The target is UPF0311 protein CMQ38_05580, from bacteria.

Target sequence: MQKSILSVFSLLALFNFPLAQAQEVPAPPGLVFAFEVLVEVADPTVVGELPNGTRRIVDILGGTFEGPGISGRVVPGGADWQIIREDGFTDIDARYTLETDDGDLIYVSNIGIRHAPPEVITRLNAGEVVDQSQIYFRAVPKFETAAPELEWLMRSIFVASGERYPNGVVIRFWRLL

Starting binder sequence: SAEDERELATAAFRLYLAARNVARRMRRAADDDDDGDDDDDGPTEEDIRDLLKAYREFMRAYRRYRQ

This is the structural model for those sequences.
């Protein structure tokens, strides 16, 4: 009777109380650098305060991109349609076109978030220079292209990291393995 | 000042962008075996003028920042 009761409690403990050391966390998926975009941007156009935050639009004036086996320019005319929420988060919704050195076009939709401590975000939104290590700026891009040699952009999931400077943005794209 | 620092950072970014554009066109010209494309013969005169302009603007902003 004692052995049966102990066995039942042991089985229940194993099912109901996972021990952290007995259970390994899976290794993270890999990331491979794809390319970096340097974007020149205009001063924001501020639409105003709305129920879901402050709408502002940041026009994309041009730029360049470069990575292993891919390079070109940022086509002017895109924008980032931002919402600055009351809690200090910025919703990123950037849409623009890249043109490779071979003349192939890539449509980019990059949706993400940006946030930092309140004093840092206030300075950033005012166009001041800030310490980029204090800023969380991450996004998930989608790419569209008709060029067969660029189909790899549409066959994987990518993530983005960003840095925001006065009148400039650096975006790095990483392919999730 | 914060204003001088902002102007220097903007000028630095624009100089880096112009330099990256020139370097990209130089690399493309060196590696491209297809010579039929009109705009892949390396940096244009305009590219070089833009780089020099960005350099002068950077130096102006740098001198202000140092004061």
């Amino acid at each position: 009777m004692q052995k049966s009761i102990l066995s039942v409690f042991s089985l229940l403990a194993l099912f109901n109380f996972p021990l952290a050391q007995a259970q390994e966390v899976p290794a993270p998926p890999g990331l491979v650098f794809a390319f970096e975009v340097l974007v020149e941007v205009a001063d924001p156009t501020v639409v105003g305060e709305l129920p879901n935050g402050t709408r502002r639009i940041v026009d994309i004036l041009g730029g360049t991109f470069e990575g292993p086996g891919i390079s070109g320019r940022v086509v002017p005319g895109g924008a980032d349609w931002q919402i600055i929420r009351e809690d200090g988060f910025t919703d990123i919704d950037a849409r623009y076109t890249l043109e490779t050195d071979d003349g192939d076009l890539i449509y980019v939709s990059n949706i993400g978030i940006r946030h930092a401590p309140p004093e840092v975000i206030t300075r950033l939104n005012a166009g001041e220079v800030v310490d980029q290590s204090q800023i969380y700026f991450r996004a998930v891009p989608k790419f569209e292209t008709a060029a067969p040699e660029l189909e790899w952009l549409m066959r994987s999931i990518f993530v983005a990291s960003g840095e925001r400077y006065p009148n400039g943005v650096v975006i790095r794209f990483w392919r999730l393995l | 000042s914060a204003e001088d620092e902002r102007e220097l950072a903007t000028a630095a970014f624009r100089l880096y962008l112009a330099a990256r554009n020139v370097a990209r066109r130089m690399r493309r010209a060196a590696d491209d075996d297809d010579d039929g494309d009109d705009d892949d013969d390396g940096p244009t005169e305009e590219d070089i003028r833009d780089l020099l302009k960005a350099y002068r603007e950077f130096m102006r902003a740098y001198r202000r920042y140092r004061q």

Every structure and effect described here is computed rather than measured, and rests on a model's prediction of the interface.

## Mutant 1

Binder Glu5 to Asp and Arg6 to Gln make predicted binding much weaker. In the starting design, both sit early in the first helix and rest against target loops, Glu5 on Val129 and Arg6 on Gly127 and Pro166. The shorter replacements may fall short of these loops, but the mutant has no reliable placement from which to read contacts. The start remains the working design.

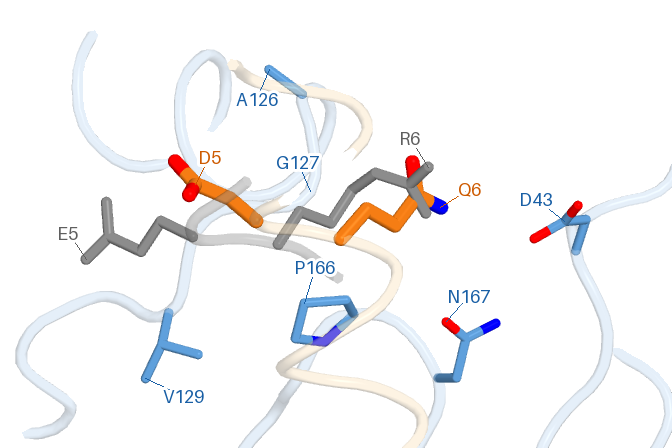
Binder Glu5 to Asp and Arg6 to Gln near target Gly127, Val129 and Pro166, with old side chains gray, new ones orange and target residues blue. Dashes in these pictures mark polar contacts in a single prediction; the text counts only contacts that most of the models share.

## Mutant 2

The pair Glu5 to Ala and Phe13 to Arg is strongly disfavored by the calculation, which leaves the binder's position uncertain. The Phe13 ring normally lies on target Leu38, Val39, Gly168 and Val169. A charged side chain is plausibly a poor match for this nonpolar patch, though trimming binder residue 5 may also contribute.

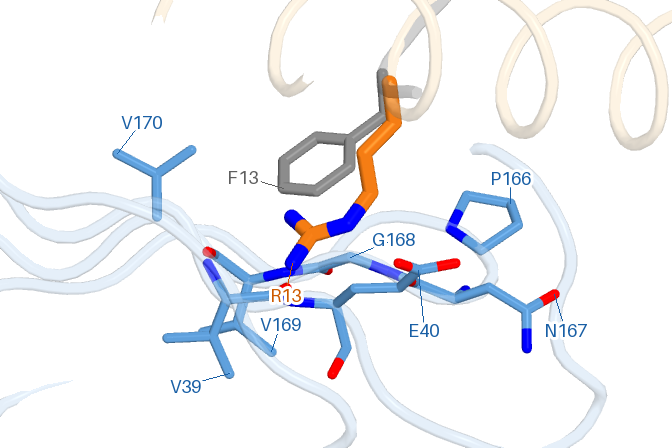
Binder Phe13 to Arg, laid onto the earlier pose, near target Val39, Gly168 and Val169.

## Mutant 3

With Arg6 to Glu and Arg24 to Pro, the binder is predicted to bind far worse and finds no dependable pose. Arg24, further along the first helix, had hydrogen-bonded to target Thr64 and the Gly72 backbone, touched Ser71 and formed a salt bridge with Asp101. Proline cannot supply those polar bonds and tends to disrupt helices. The charge reversal at binder position 6 is another possible cost.

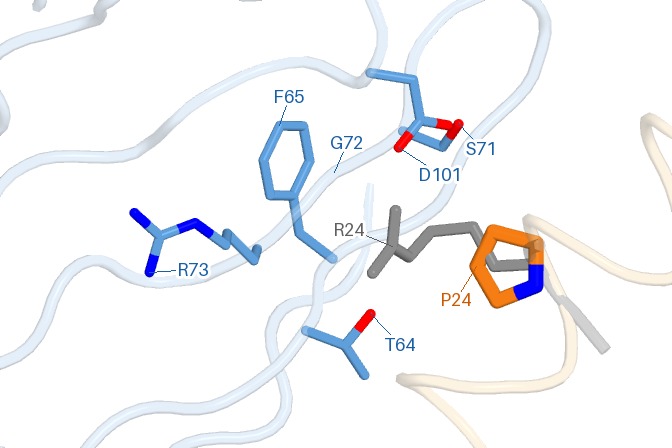
Binder Arg24 to Pro, laid onto the earlier pose, near target Thr64, Gly72 and Asp101.

## Mutant 4

Tyr16 to Phe with Arg24 to Lys comes out far behind in the prediction, with no trustworthy arrangement of the complex. Both replacements are conservative. Binder residue 16, which lay against target Leu38, loses only a hydroxyl. Lysine keeps the charge at 24 but lacks the branched guanidinium group that can bond in several directions, which may matter here.

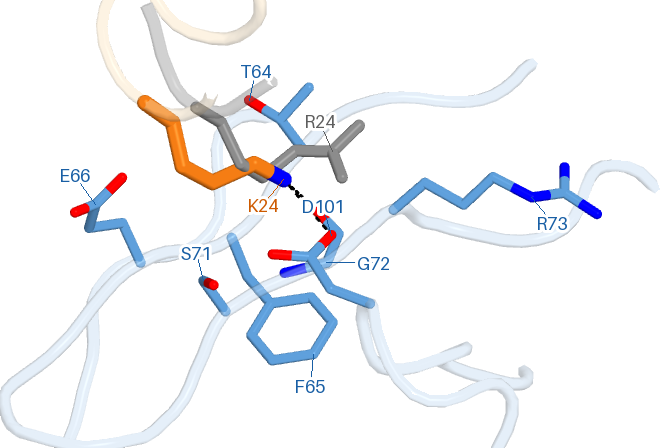
Binder Arg24 to Lys near target Thr64, Ser71, Gly72 and Asp101.

## Mutant 5

Changing Glu5 to Ser and Phe13 to Leu is expected to hurt considerably. The model cannot settle the binder on the target. Leucine keeps position 13 nonpolar, so hydrophobicity alone may not replace a flat ring over target Gly168. However, the binder's contact with target Val129 is also at stake through residue 5.

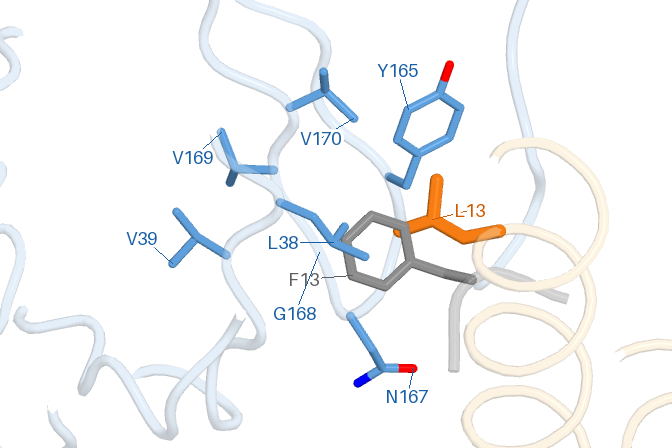
Binder Phe13 to Leu near target Leu38, Val39, Gly168 and Val169.

## Mutant 6

Arg24 to Leu and Arg27 to Tyr leave predicted binding about unchanged. The binder adopts a different pose, in which neither new residue keeps steady contact with the target. The Arg24 bonds are gone, as is the salt bridge from Arg27 to target Glu66. Since the pose differs, the tie does not show that these arginines are dispensable in the original one. The working design stays the same.

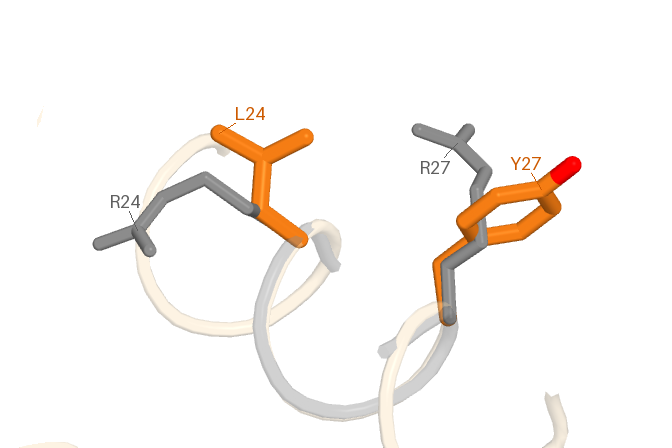
Binder Arg24 to Leu and Arg27 to Tyr, with the old binder laid onto the new pose and no target residue near enough to draw.

## Mutant 7

For Ala9 to Phe and Leu17 to Phe, predicted binding is far weaker and the docking is unresolved. Binder Ala9 sat against target Pro166, and Leu17 against the strand residues Leu38, Gly63 and Thr64. Adding a ring at either spot could hold the helix away from the surface.

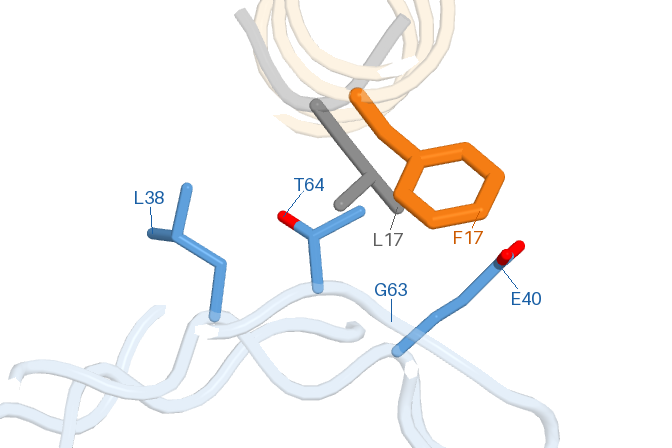
Binder Leu17 to Phe near target Leu38, Glu40, Gly63 and Thr64.

## Mutant 8

The calculation heavily disfavors Arg6 to Leu combined with Asp37 to Asn, and gives no credible pose. Asp37 lies in a binder loop and had no lasting target contact. Suspicion therefore falls more on losing the long Arg6 side chain beside target Gly127 and Pro166, although an indirect effect of the loop cannot be excluded.

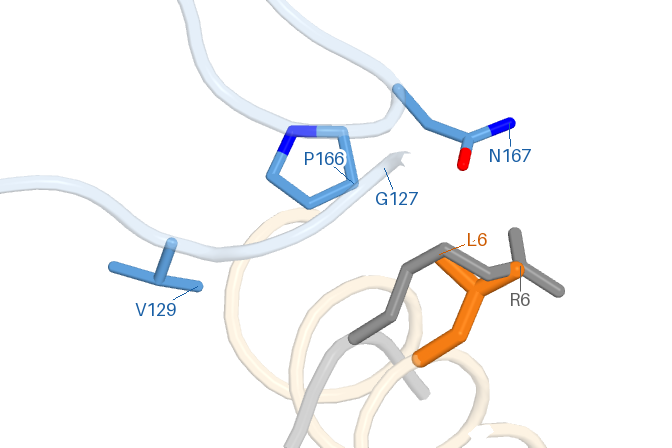
Binder Arg6 to Leu near target Gly127, Val129, Pro166 and Asn167.

## Mutant 9

Glu5 to Asp, this time with Phe13 to Val, is predicted to bind much worse. The binder's placement is again uncertain. Valine would likely leave much of the target patch around Val39 and Gly168 uncovered, but Asp5 also appears in mutant 1 and may carry its own cost.

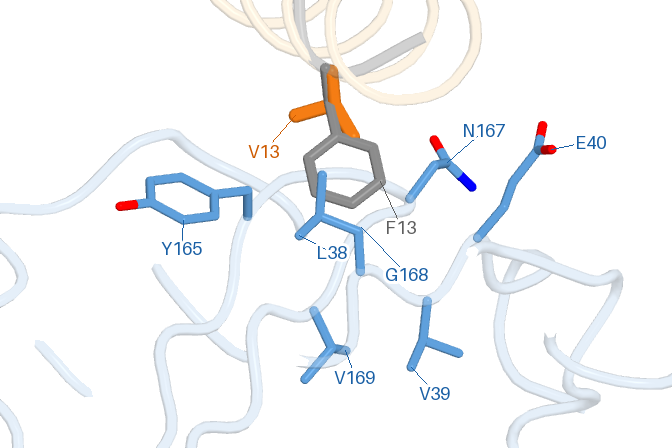
Binder Phe13 to Val, laid onto the earlier pose, near target Leu38, Val39, Gly168 and Val169.

## Mutant 10

Phe13 to Trp and Arg27 to Lys put the binder far behind in the prediction, without a well-defined complex. Both retain their chemical class. The larger indole may not fit where the phenyl ring did, or lysine may pair less well with target Glu66.

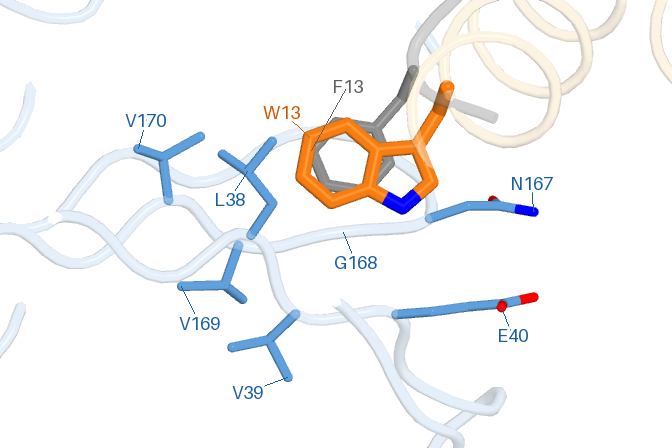
Binder Phe13 to Trp near target Leu38, Val39, Gly168 and Val169.

## Mutant 11

Replacing Arg6 with Lys and Leu17 with Phe is expected to hurt badly, and no reliable pose emerges. Binder Phe17 is shared with mutant 7, which is consistent with crowding near target Gly63. Yet every mutant that alters Arg6 has also fallen sharply, so either replacement could be responsible.

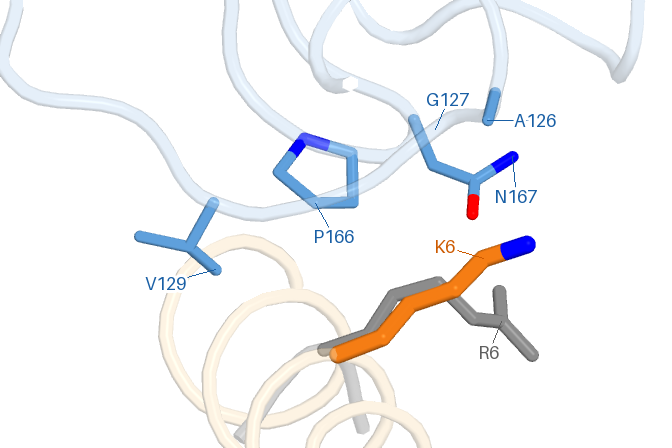
Binder Arg6 to Lys near target Gly127, Val129, Pro166 and Asn167.

## Mutant 12

After Thr10 to Tyr and Phe13 to Ile, predicted binding is much weaker and the binder has no settled position. Thr10 had hydrogen-bonded to the backbone of target Pro166 and touched Asn167. A bulky tyrosine probably cannot reproduce that short-range bond, while isoleucine removes the ring one helical turn away. The starting sequence is still the working design.

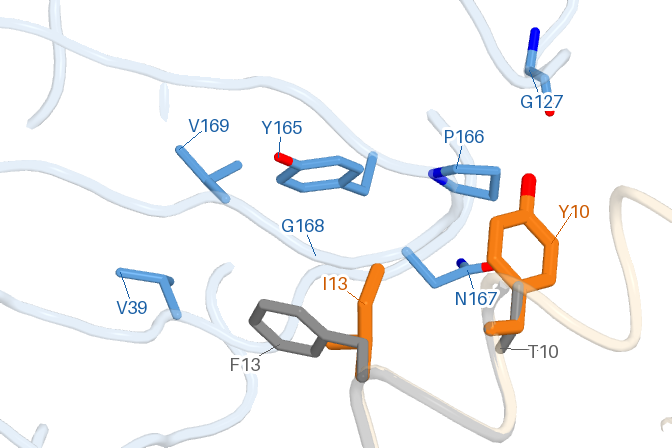
Binder Thr10 to Tyr and Phe13 to Ile, laid onto the earlier pose, near target Val39, Pro166, Asn167 and Gly168.

## Mutant 13

Leu17 to Val with Arg28 to His makes predicted binding much stronger. Val17 keeps contact with target Leu38 and Gly63, and trades Thr64 for Glu40. His28 still leans on target Asp101 but loses the arginine's hydrogen bond to its backbone. Elsewhere, binder Phe13 now reaches target Glu40, while binder Arg14 loses its salt bridge to that residue.

The gain comes despite lost polar bonds, suggesting that the smaller valine lets the helix seat better, though its effect is not separated from that of His28. This mutant becomes the working design.

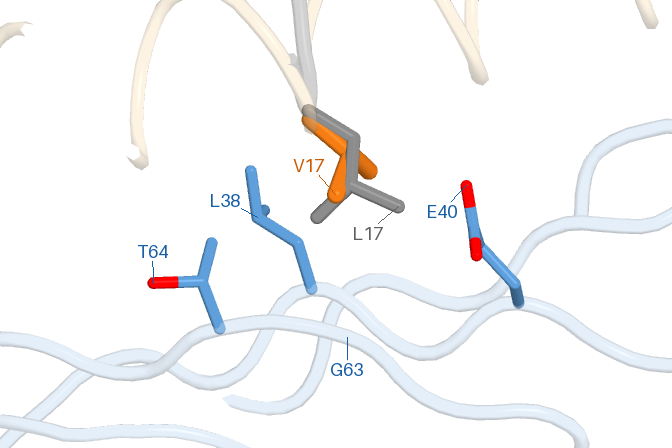
Binder Leu17 to Val near target Leu38, Glu40, Gly63 and Thr64.

## Mutant 14

Thr10 to Lys and Tyr16 to Trp are together favored by the calculation. Lys10 gives up the threonine's hydrogen bond to the target Pro166 backbone, but lies along Pro166 and Asn167 and bonds to Asn167 through its own backbone. Trp16 keeps target Leu38 and extends to Val170. Binder Arg20 picks up target Thr64, and binder Arg6 leaves target Gly127.

Broader nonpolar coverage by the indole and the lysine's long stem is a plausible explanation. Both replacements are carried forward.

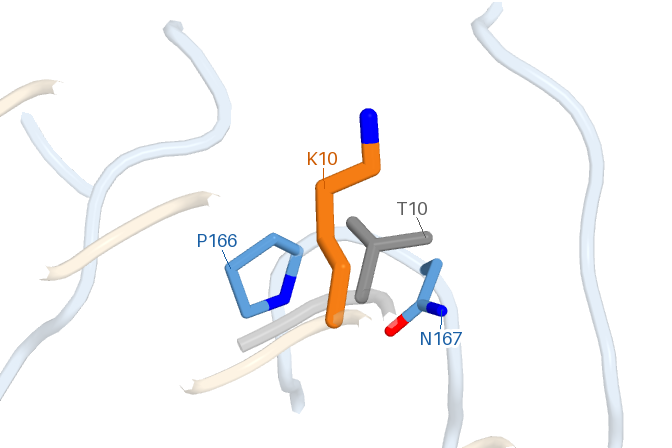
Binder Thr10 to Lys beside target Pro166 and Asn167.

## Mutant 15

With Phe13 to Tyr and Arg20 to His, the binder is predicted to bind worse than the working design. Tyr13 adds hydrogen bonds to the backbone of target Val39 and Val169 but loses contact with Leu38. His20 hydrogen-bonds to target Thr64 and touches Phe65, while the arginine's salt bridge with Glu36 disappears. Binder Asn21 also loses its bond to target Thr64.

The new bonds apparently do not repay the lost packing and charge pairing, perhaps because burying a hydroxyl means stripping away its water. Neither replacement is kept.

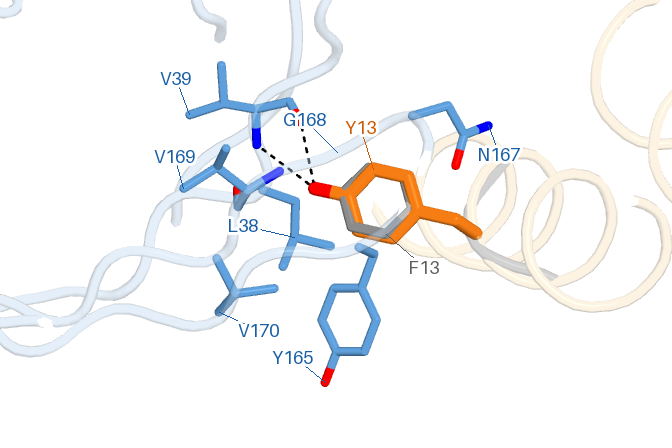
Binder Phe13 to Tyr near target Leu38, Val39, Gly168 and Val169.

## Mutant 16

Asn21 to Thr and Asp32 to Leu come out ahead in the prediction. Thr21 only grazes target Thr64, where the asparagine made a hydrogen bond, and binder residue 32 has no persistent target contact before or after. Binder His28 gains a hydrogen bond to target Asp102, while binder Arg20 slips off target Thr64.

The contacts at the replaced positions do not explain the gain. Leucine suits a helix better than aspartate and removes a negative charge, so the effect may be indirect. This mutant is the new working design.

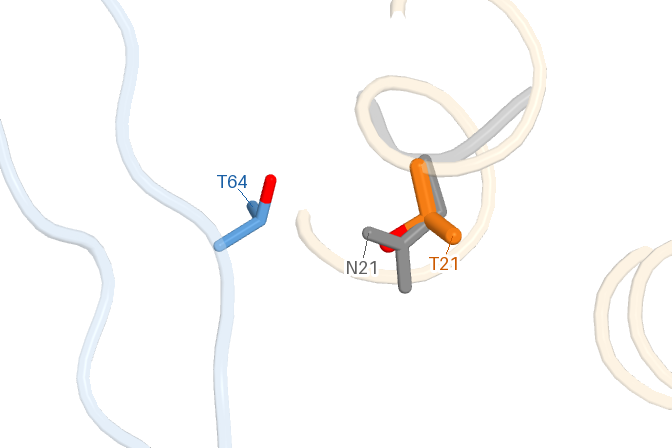
Binder Asn21 to Thr beside target Thr64.

## Mutant 17

Predicted binding is weaker with Arg14 to Asn and Arg24 to Leu. Arg14 was only brushing target Glu40 and Asn167, and Asn14 now hydrogen-bonds to Asn167. Leu24 touches target Glu66 and Ser71 but gives up the bonds to Thr64, Gly72 and Asp101. Binder Phe13 and Arg20 add contacts, including an Arg20 bond to the target Glu36 backbone. Losing the Arg24 network seems the likelier cost in this pose, and the working design is retained.

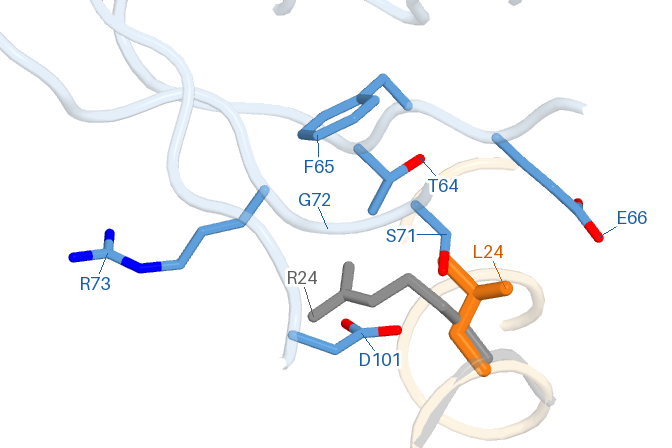
Binder Arg24 to Leu near target Thr64, Glu66, Ser71, Gly72 and Asp101.

## Mutant 18

Trp16 to Phe with Arg24 to Asp is strongly disfavored by the calculation. Phe16 holds target Leu38 but no longer reaches Val170. Asp24 loses the arginine's bonds and places a negative charge near target Glu66, where repulsion is likely. Binder Arg20 forms a salt bridge with target Glu66, which apparently does not compensate. Both replacements are dropped.

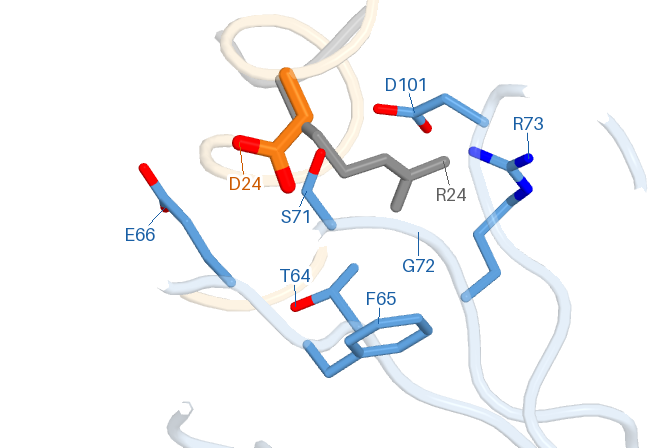
Binder Arg24 to Asp near target Thr64, Glu66, Gly72 and Asp101.

## The resulting design

Mutant 16 is the best overall, with a confidently modelled interface and much stronger predicted binding than the start. It carries Thr10 to Lys, Tyr16 to Trp, Leu17 to Val, Asn21 to Thr, Arg28 to His and Asp32 to Leu.

Final binder sequence: SAEDERELAKAAFRLWVAARTVARRMRHAADLDDDGDDDDDGPTEEDIRDLLKAYREFMRAYRRYRQ

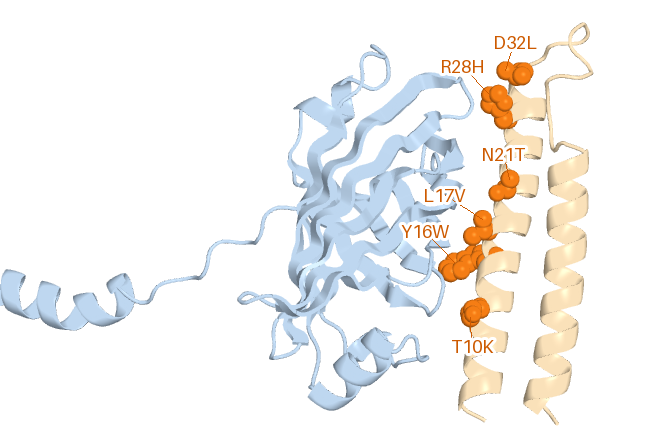
The whole final complex, with the target pale blue, the binder pale orange and side chains that differ from the start as orange spheres.

## What this target wants

Because replacements come in pairs, preferences at single positions are inferences. The predictions favor one helix with a nonpolar center laid across the target's strands. Binder position 13 does best with phenylalanine, covering target Leu38, Val39, Glu40, Tyr165, Gly168 and Val169. A broad tryptophan at binder 16 spans target Leu38 and Val170, and a compact valine at binder 17 fits near target Gly63.

Toward one end, the favored binder meets the target's acidic residues with arginines: Arg20 to Glu36, Arg27 to Glu66, and Arg24 to Asp101, with further bonds to Thr64 and Gly72. Binder His28 adds contact with target Asp101 and Asp102. At the other end, binder Glu5 rests on target Val129, while binder Arg6, a small Ala9 and Lys10 surround target Pro166.

The predictions argue against replacing binder Phe13 or Arg6, shortening Glu5, adding rings at 9, 10 or 17, and exchanging Arg24, especially for an acid or proline. Extra hydrogen bonds alone do not assure stronger predicted binding. The calculation appears to favor close nonpolar fit in the center with complementary charges beside it.